The target is a DUF4143 domain-containing protein from Bacteroidota.

Target sequence: MRQTDDLEDQTLIGSLFENLVIIDILKKNHHKYLLRDYWFWRDSHGHEVDLLTKRGGGFEIFEMKSTQTILPKLFKGLDYFSDITKGKVNARTLVYGGLDNQDRTNYQVRAWDAV

Starting minibinder sequence: NPPSVYPDEEYRREVERFLRRARTLIDALNLEVIEEIERTDDRLVQIVRDKDGRRYRATHRALPNGIVNPIIDELPPQ

This is the structural model for those sequences.
């Protein structure tokens, strides 16, 4: 089993997971006839947020990771975007590969099918 | 020509929504547009500046389903 093939497989799985979750969110909002704006966001320093939507006067922002293990680093992009927009973020959600939903002080954690 | 090759009112409205979404995000990032480099129906490139005077190239692309994909690249000091 070659190390390079394992890494490429893990990268492909992560990309497929993100796309599936994004498509599912878009379809759910379309079925509810919600006309929402959507963005992806990234900068040249490696900060990114996988999906943003605007709701009311602020943003809902999402990070998607296929991992089942939640580590503090997974919230880094959500925190950065919230900081640079001076708190114009109404909700920060991590969507992950596990099964449990959690409400944390500053974040929502959701299984991919609970978003 | 077939009429299907020319933009219609609905298409122009989609372009206007793209441009509005691009502006919305730049404003939320607290950036000022100082120059527009390129504008097409699905691509917008701007030079923007933050409150500290740092300049960035903001590249926006319209994606299917109305998603805007901005990439923000910091530029060297002038």
């Amino acid at each position: 089993m070659r190390q390079t093939d394992d890494l490429e497989d893990q990268t492909l799985i992560g990309s497929l997971f993100e796309n599936l979750v994004i498509i599912d969110i878009l379809k759910k909002n379309h079925h509810k006839y919600l006309l929402r704006d959507y963005w992806f966001w990234r900068d040249s320093h490696g900060h990114e947020v996988d999906l943003l939507t605007k709701r009311g006067g602020g943003f809902e922002i999402f990070e998607m990771k296929s991992t089942q293990t939640i580590l503090p680093k997974l919230f880094k992009g959500l925190d950065y975007f919230s900081d640079i927009t001076k708190g114009k973020v109404n909700a920060r959600t991590l969507v992950y590969g596990g099964l449990d939903n959690q409400d944390r002080t500053n974040y929502q954690v959701r299984a991919w099918d609970a978003v | 020509n077939p009429p299907s090759v020319y933009p219609d009112e609905e298409y122009r409205r989609e372009v206007e929504r793209f441009l509005r979404r691009a502006r919305t995000l730049i404003d939320a990032l607290n950036l000022e547009v100082i120059e527009e480099i390129e504008r097409t129906d699905d691509r917008l490139v701007q030079i923007v500046r933050d409150k500290d005077g740092r300049r960035y190239r903001a590249t926006h692309r319209a994606l299917p389903n109305g998603i805007v994909n901005p990439i923000i690249d910091e530029l060297p000091p002038q």

All structures here are computer models, and the effects on binding are predicted from their interfaces rather than measured.

## L25M and I67Y

Binder L25, in helix 1, touches target W39 and F81, while I67, in strand 4, lies against target Y38, W39 and F40. Evaluated together, L25M and I67Y are predicted to hurt binding. The variant finds no reliable placement on the target. Tyrosine may be too bulky, but either change could be responsible.

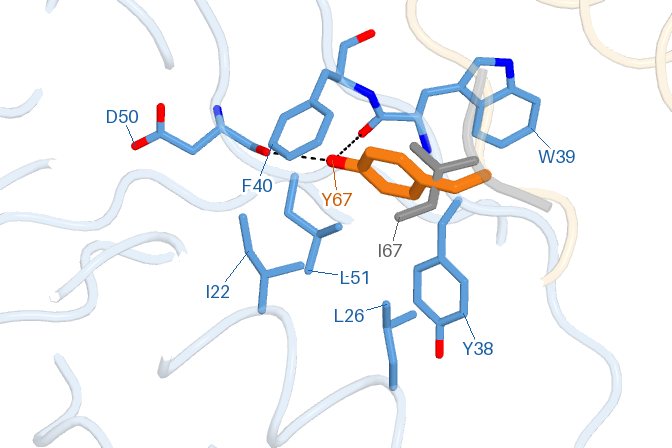
I67Y near target Y38, W39 and F40, with the old side chain gray, the new one orange and target residues blue. Throughout, dashed lines are the polar contacts of just the one model drawn; the text follows the consensus of the predictions, so the two can differ.

## I67M and N69S

Binder I67 and N69 both meet target F40. If I67M and N69S are introduced, binding is expected to weaken. The binding geometry becomes uncertain, possibly because flexible methionine and small serine cover the aromatic ring less well.

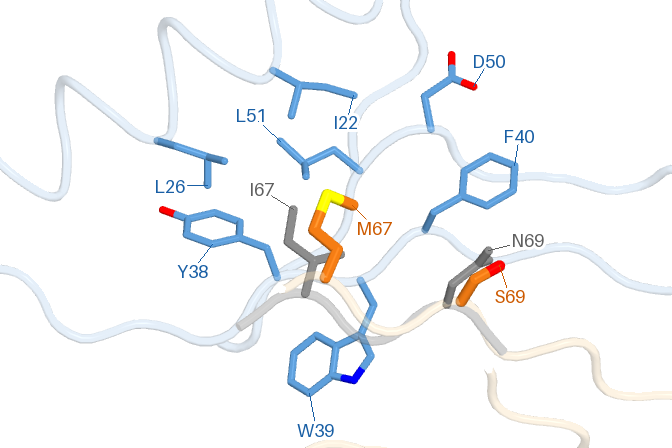
I67M and N69S near target Y38, W39 and F40.

## I72L and E74R

Binder I72 pairs its backbone with target R42 and S44 and touches D43, while E74 hydrogen-bonds to S44 and H45. Weaker binding is computed for I72L with E74R. No dependable arrangement emerges. Leucine favors strands less than isoleucine, and arginine reverses the charge beside H45, so either could contribute.

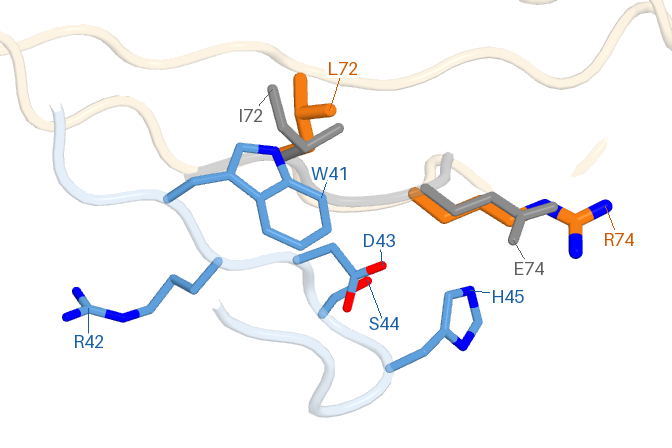
I72L and E74R near target R42, D43, S44 and H45, with the variant laid onto the earlier design's pose.

## N69A

Binder N69 rests against target F40. Between the starting design and its N69A variant, the better predicted binder is the starting design. The variant's position is unresolved, but this lone change suggests that a methyl group offers F40 too little surface.

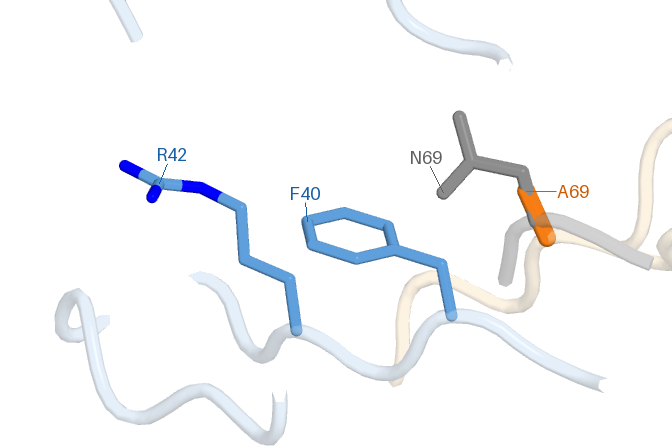
N69A near target F40 and R42.

## I67T and I72Y

Binder I67 contacts target Y38 through F40, and I72 runs along R42 through S44. The sequence containing I67T and I72Y is modelled to bind more loosely. Its complex is poorly defined. Threonine brings polarity to an aromatic patch and tyrosine adds bulk, either of which might disturb the strand.

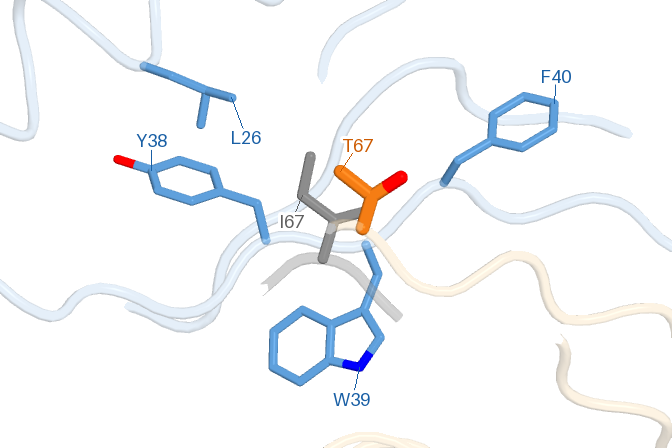
I67T near target L26, Y38, W39 and F40.

## N69Y and I72K

Binder N69 touches target F40, and I72 pairs with R42 and S44. For N69Y with I72K, the predicted effect on binding is a decrease. Again the model cannot settle on a complex. Tyrosine could crowd F40, or lysine could be unwelcome near positively charged R42.

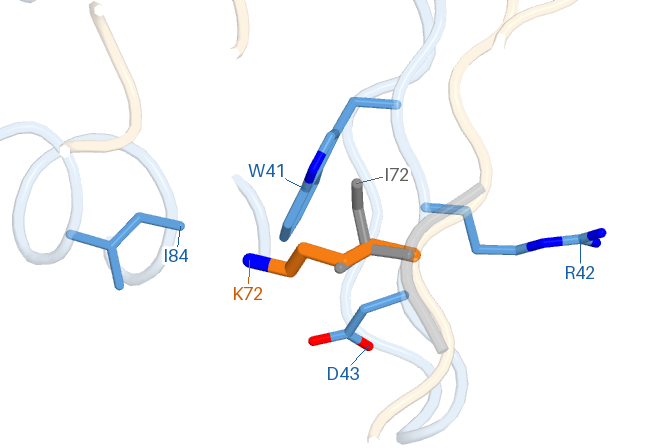
I72K near target W41, R42 and D43.

## R21Q

Binder R21, in helix 1, forms a salt bridge with target D37, leans on W39 and makes a backbone hydrogen bond with it. Evaluated alone, R21Q is predicted to help binding, and this variant becomes the best design so far.

Glutamine still touches D37, retains both W39 interactions and adds a hydrogen bond to the backbone of target Y38. Binder R17 now bridges to D37 and bonds to the backbone of target R36, although binder I72 loses touch with D43. The shorter amide probably suits the target's strand edge while letting another arginine satisfy the acid.

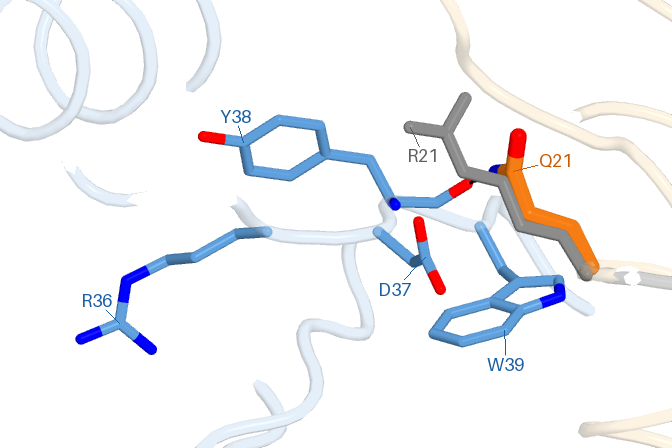
R21Q near target R36, D37, Y38 and W39.

## N65Y and I72K

Binder N65, in a loop, touches target L26, while I72 pairs with R42 and S44. If N65Y and I72K are added, binding is expected to weaken. No trustworthy placement results. Both variants containing I72K fare worse, which casts suspicion on the lysine without isolating it.

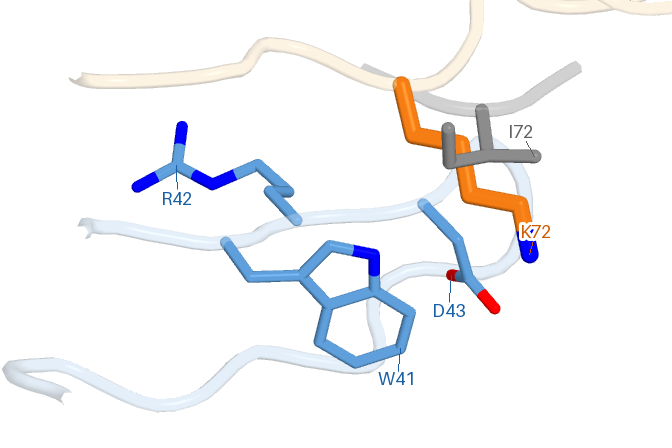
I72K near target W41, R42 and D43.

## L29S

Binder L29, in helix 1, nestles against target F81 and I84. Much weaker binding is computed for L29S. The complex becomes uncertain, probably because small, polar serine cannot fill this hydrophobic site.

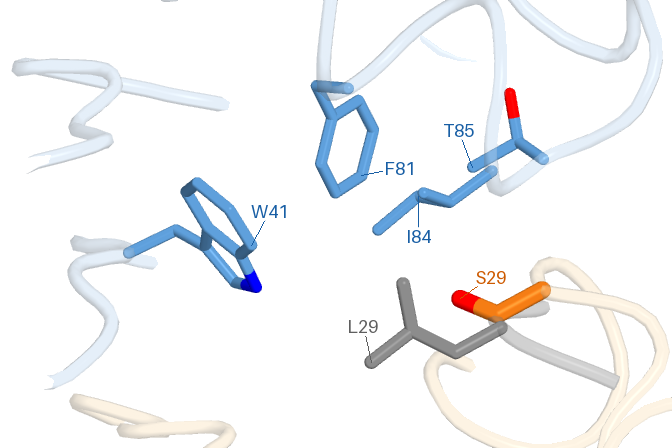
L29S near target W41, F81, I84 and T85.

## L25M

Binder L25 contacts target W39 and F81. Between the best design so far and its L25M variant, the better predicted binder is the variant, by a wide margin, so L25M is kept.

Methionine retains both partners and also reaches target W41 and F59. Binder L29 now meets W41, and N69 bonds to the backbone of target F40. An unbranched, flexible side chain seems to fit among these rings better than leucine. This points to I67Y as the first variant's liability, although that variant also lacked R21Q.

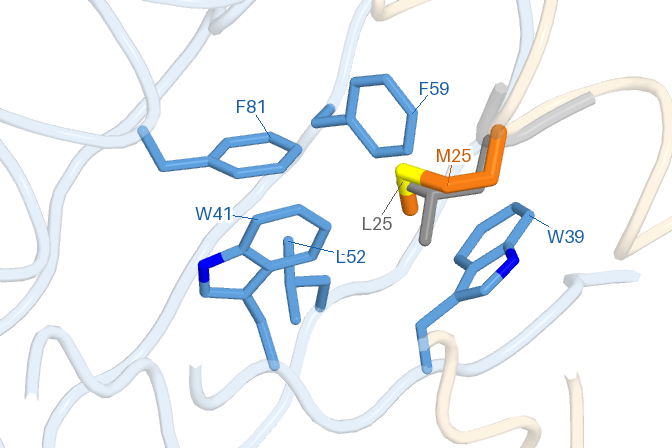
L25M near target W39, W41, F59 and F81.

## P3A and P70T

Binder P3, in a loop, has no lasting target contact, while P70, in strand 4, touches target W41. The sequence containing P3A and P70T is modelled to bind more tightly, and both changes carry forward.

A3 likewise makes no lasting contact. T70 keeps W41 and pairs its backbone with target F40 and R42. Elsewhere some contacts form, including binder L63 with F40, and others lapse, including binder R20's salt bridge with D37. Threonine supplies the backbone NH that proline lacks, a plausible source of the gain, though neither change is tested alone.

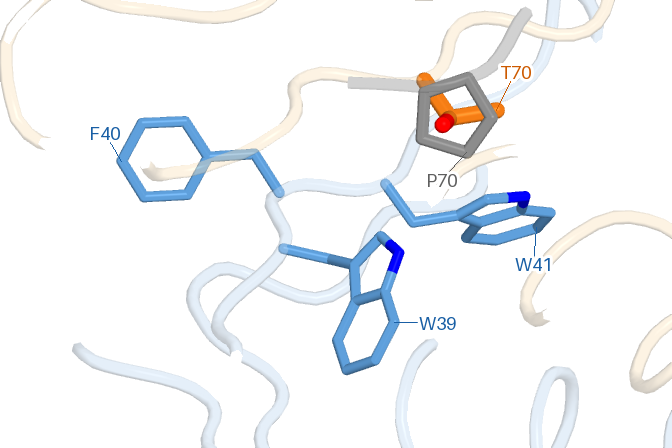
P70T near target W39, F40 and W41.

## R17K

Binder R17, in helix 1, bridges to target D37 and bonds to the backbone of R36. For R17K, the predicted effect on binding is essentially none, and arginine stays. Lysine preserves the salt bridge but loses the hydrogen bond, while binder K51 comes near the like-charged target K86. Positive charge may matter more at position 17 than the extra bond.

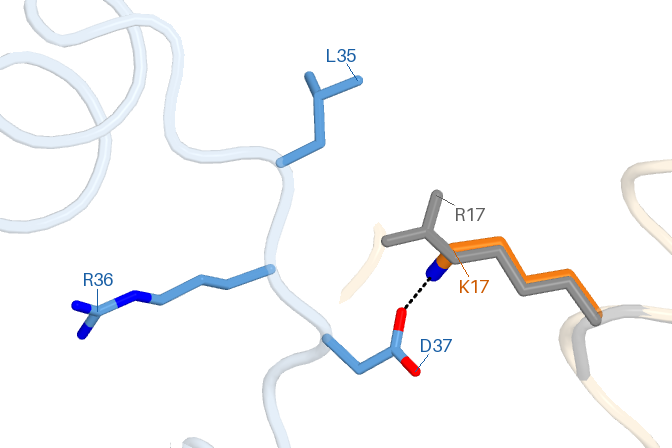
R17K near target R36 and D37.

## I71V

Binder I71, in strand 4, lies against target R42. On evaluation, I71V is predicted neither to help nor to hurt binding, and it is not kept. Valine maintains that contact, while binder T24 and M25 regain target K54 and F59, respectively. The missing methyl group appears dispensable.

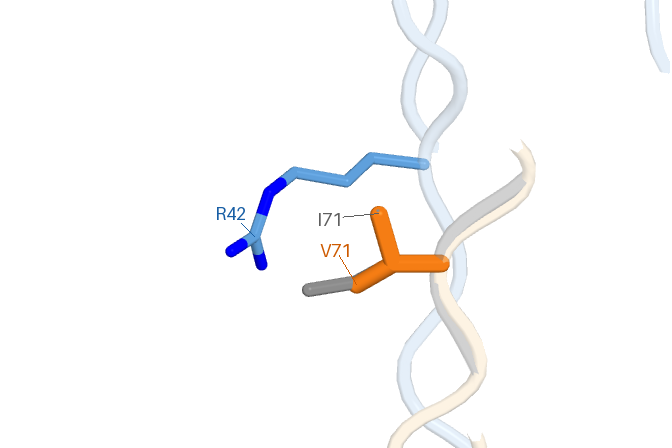
I71V beside target R42.

## N30D and I67L

Binder N30, in a loop, bonds to the backbone of target I84, and I67 touches target Y38 through F40. If N30D and I67L are introduced, binding is expected to weaken.

D30 trades its hydrogen bond for a salt bridge with target K86. L67 keeps the same partners, but binder L63 leaves F40 and I72 leaves W41, while N65 regains target L26. Aspartate cannot donate asparagine's side-chain hydrogen bond, and leucine may shift the strand, so the cause remains open.

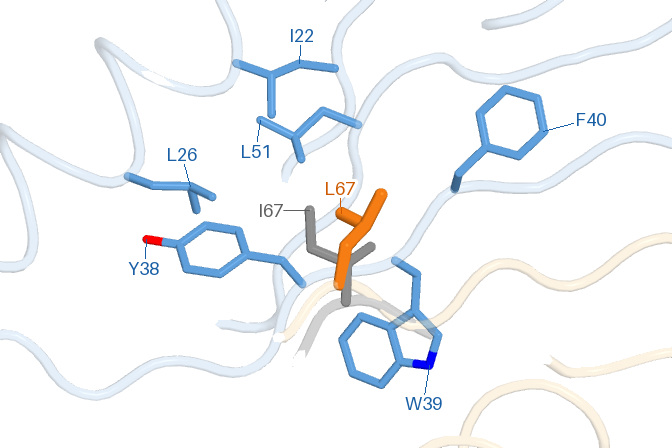
I67L near target Y38, W39 and F40.

## V68L and N69D

Binder V68 pairs with target Y38 and F40 and touches W39, while N69 rests on F40. Roughly unaltered binding is computed for V68L with N69D, so neither is adopted. All those contacts persist, D69 bridges to target R42, and binder N65 and G66 engage target L26 and Y38, respectively. The added contacts do not explain the flat outcome.

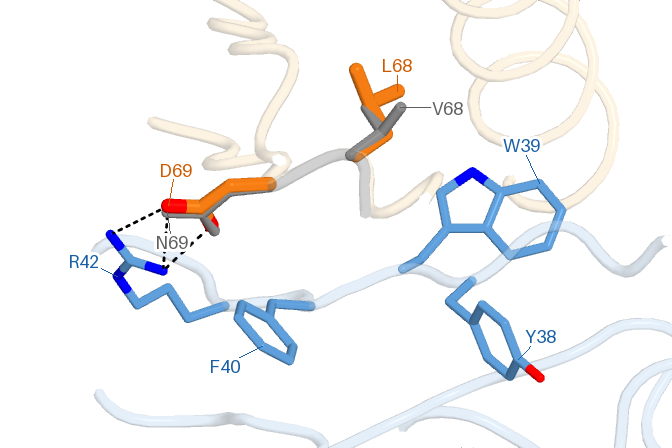
V68L and N69D near target Y38, W39, F40 and R42.

## L29F and D73Q

Binder L29 sits against target W41, F81 and I84, and D73, in strand 4, touches target S44. Between the best design so far and the variant with L29F and D73Q, the former is by far the better predicted binder.

Q73 keeps its contact and F29 additionally reaches target T85. However, binder M25 loses F81, N30 loses its bond to I84, and I72 loses W41. The larger ring may wedge the surfaces apart, though D73Q could contribute.

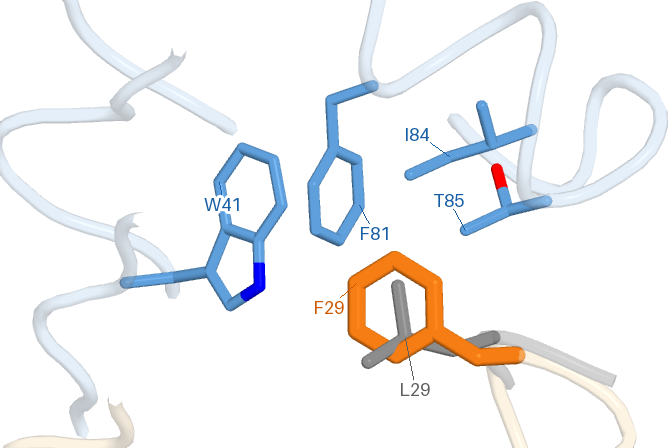
L29F near target W41, F81, I84 and T85.

## What the predictions favor

The best design overall carries P3A, R21Q, L25M and P70T, and is predicted to bind far better than the start, with a confidently modelled interface.

Final sequence: NPASVYPDEEYRREVERFLRQARTMIDALNLEVIEEIERTDDRLVQIVRDKDGRRYRATHRALPNGIVNTIIDELPPQ

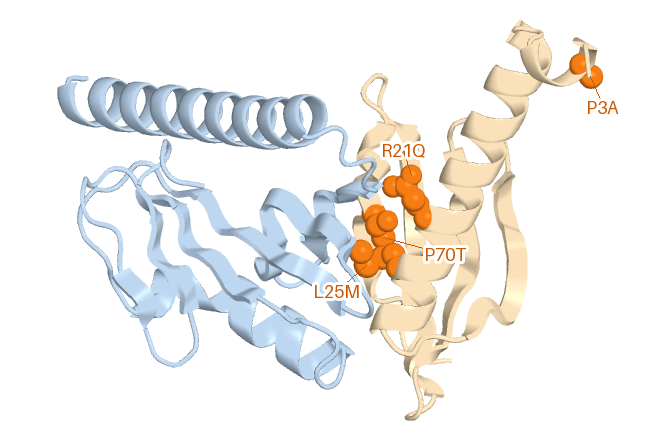
The final complex, with the target pale blue, the binder pale orange and side chains that differ from the start as orange spheres.

The predictions favor a helix that fits the hydrophobic surface of target W39, W41, F81 and I84, using flexible methionine at binder position 25 and medium-sized leucine at 29. Near target D37 and Y38, they favor glutamine at 21 and accept arginine or lysine at 17.

They also favor a strand paired along target Y38 through S44, apparently helped by a free backbone NH at binder position 70. Position 71 accepts isoleucine or valine, and L68 with D69 is tolerated. Binder I67 and I72 are safest retained, since every variant replacing either fares worse, though always alongside another change. Serine at 29 and alanine at 69 are best avoided, and phenylalanine at 29 is suspect.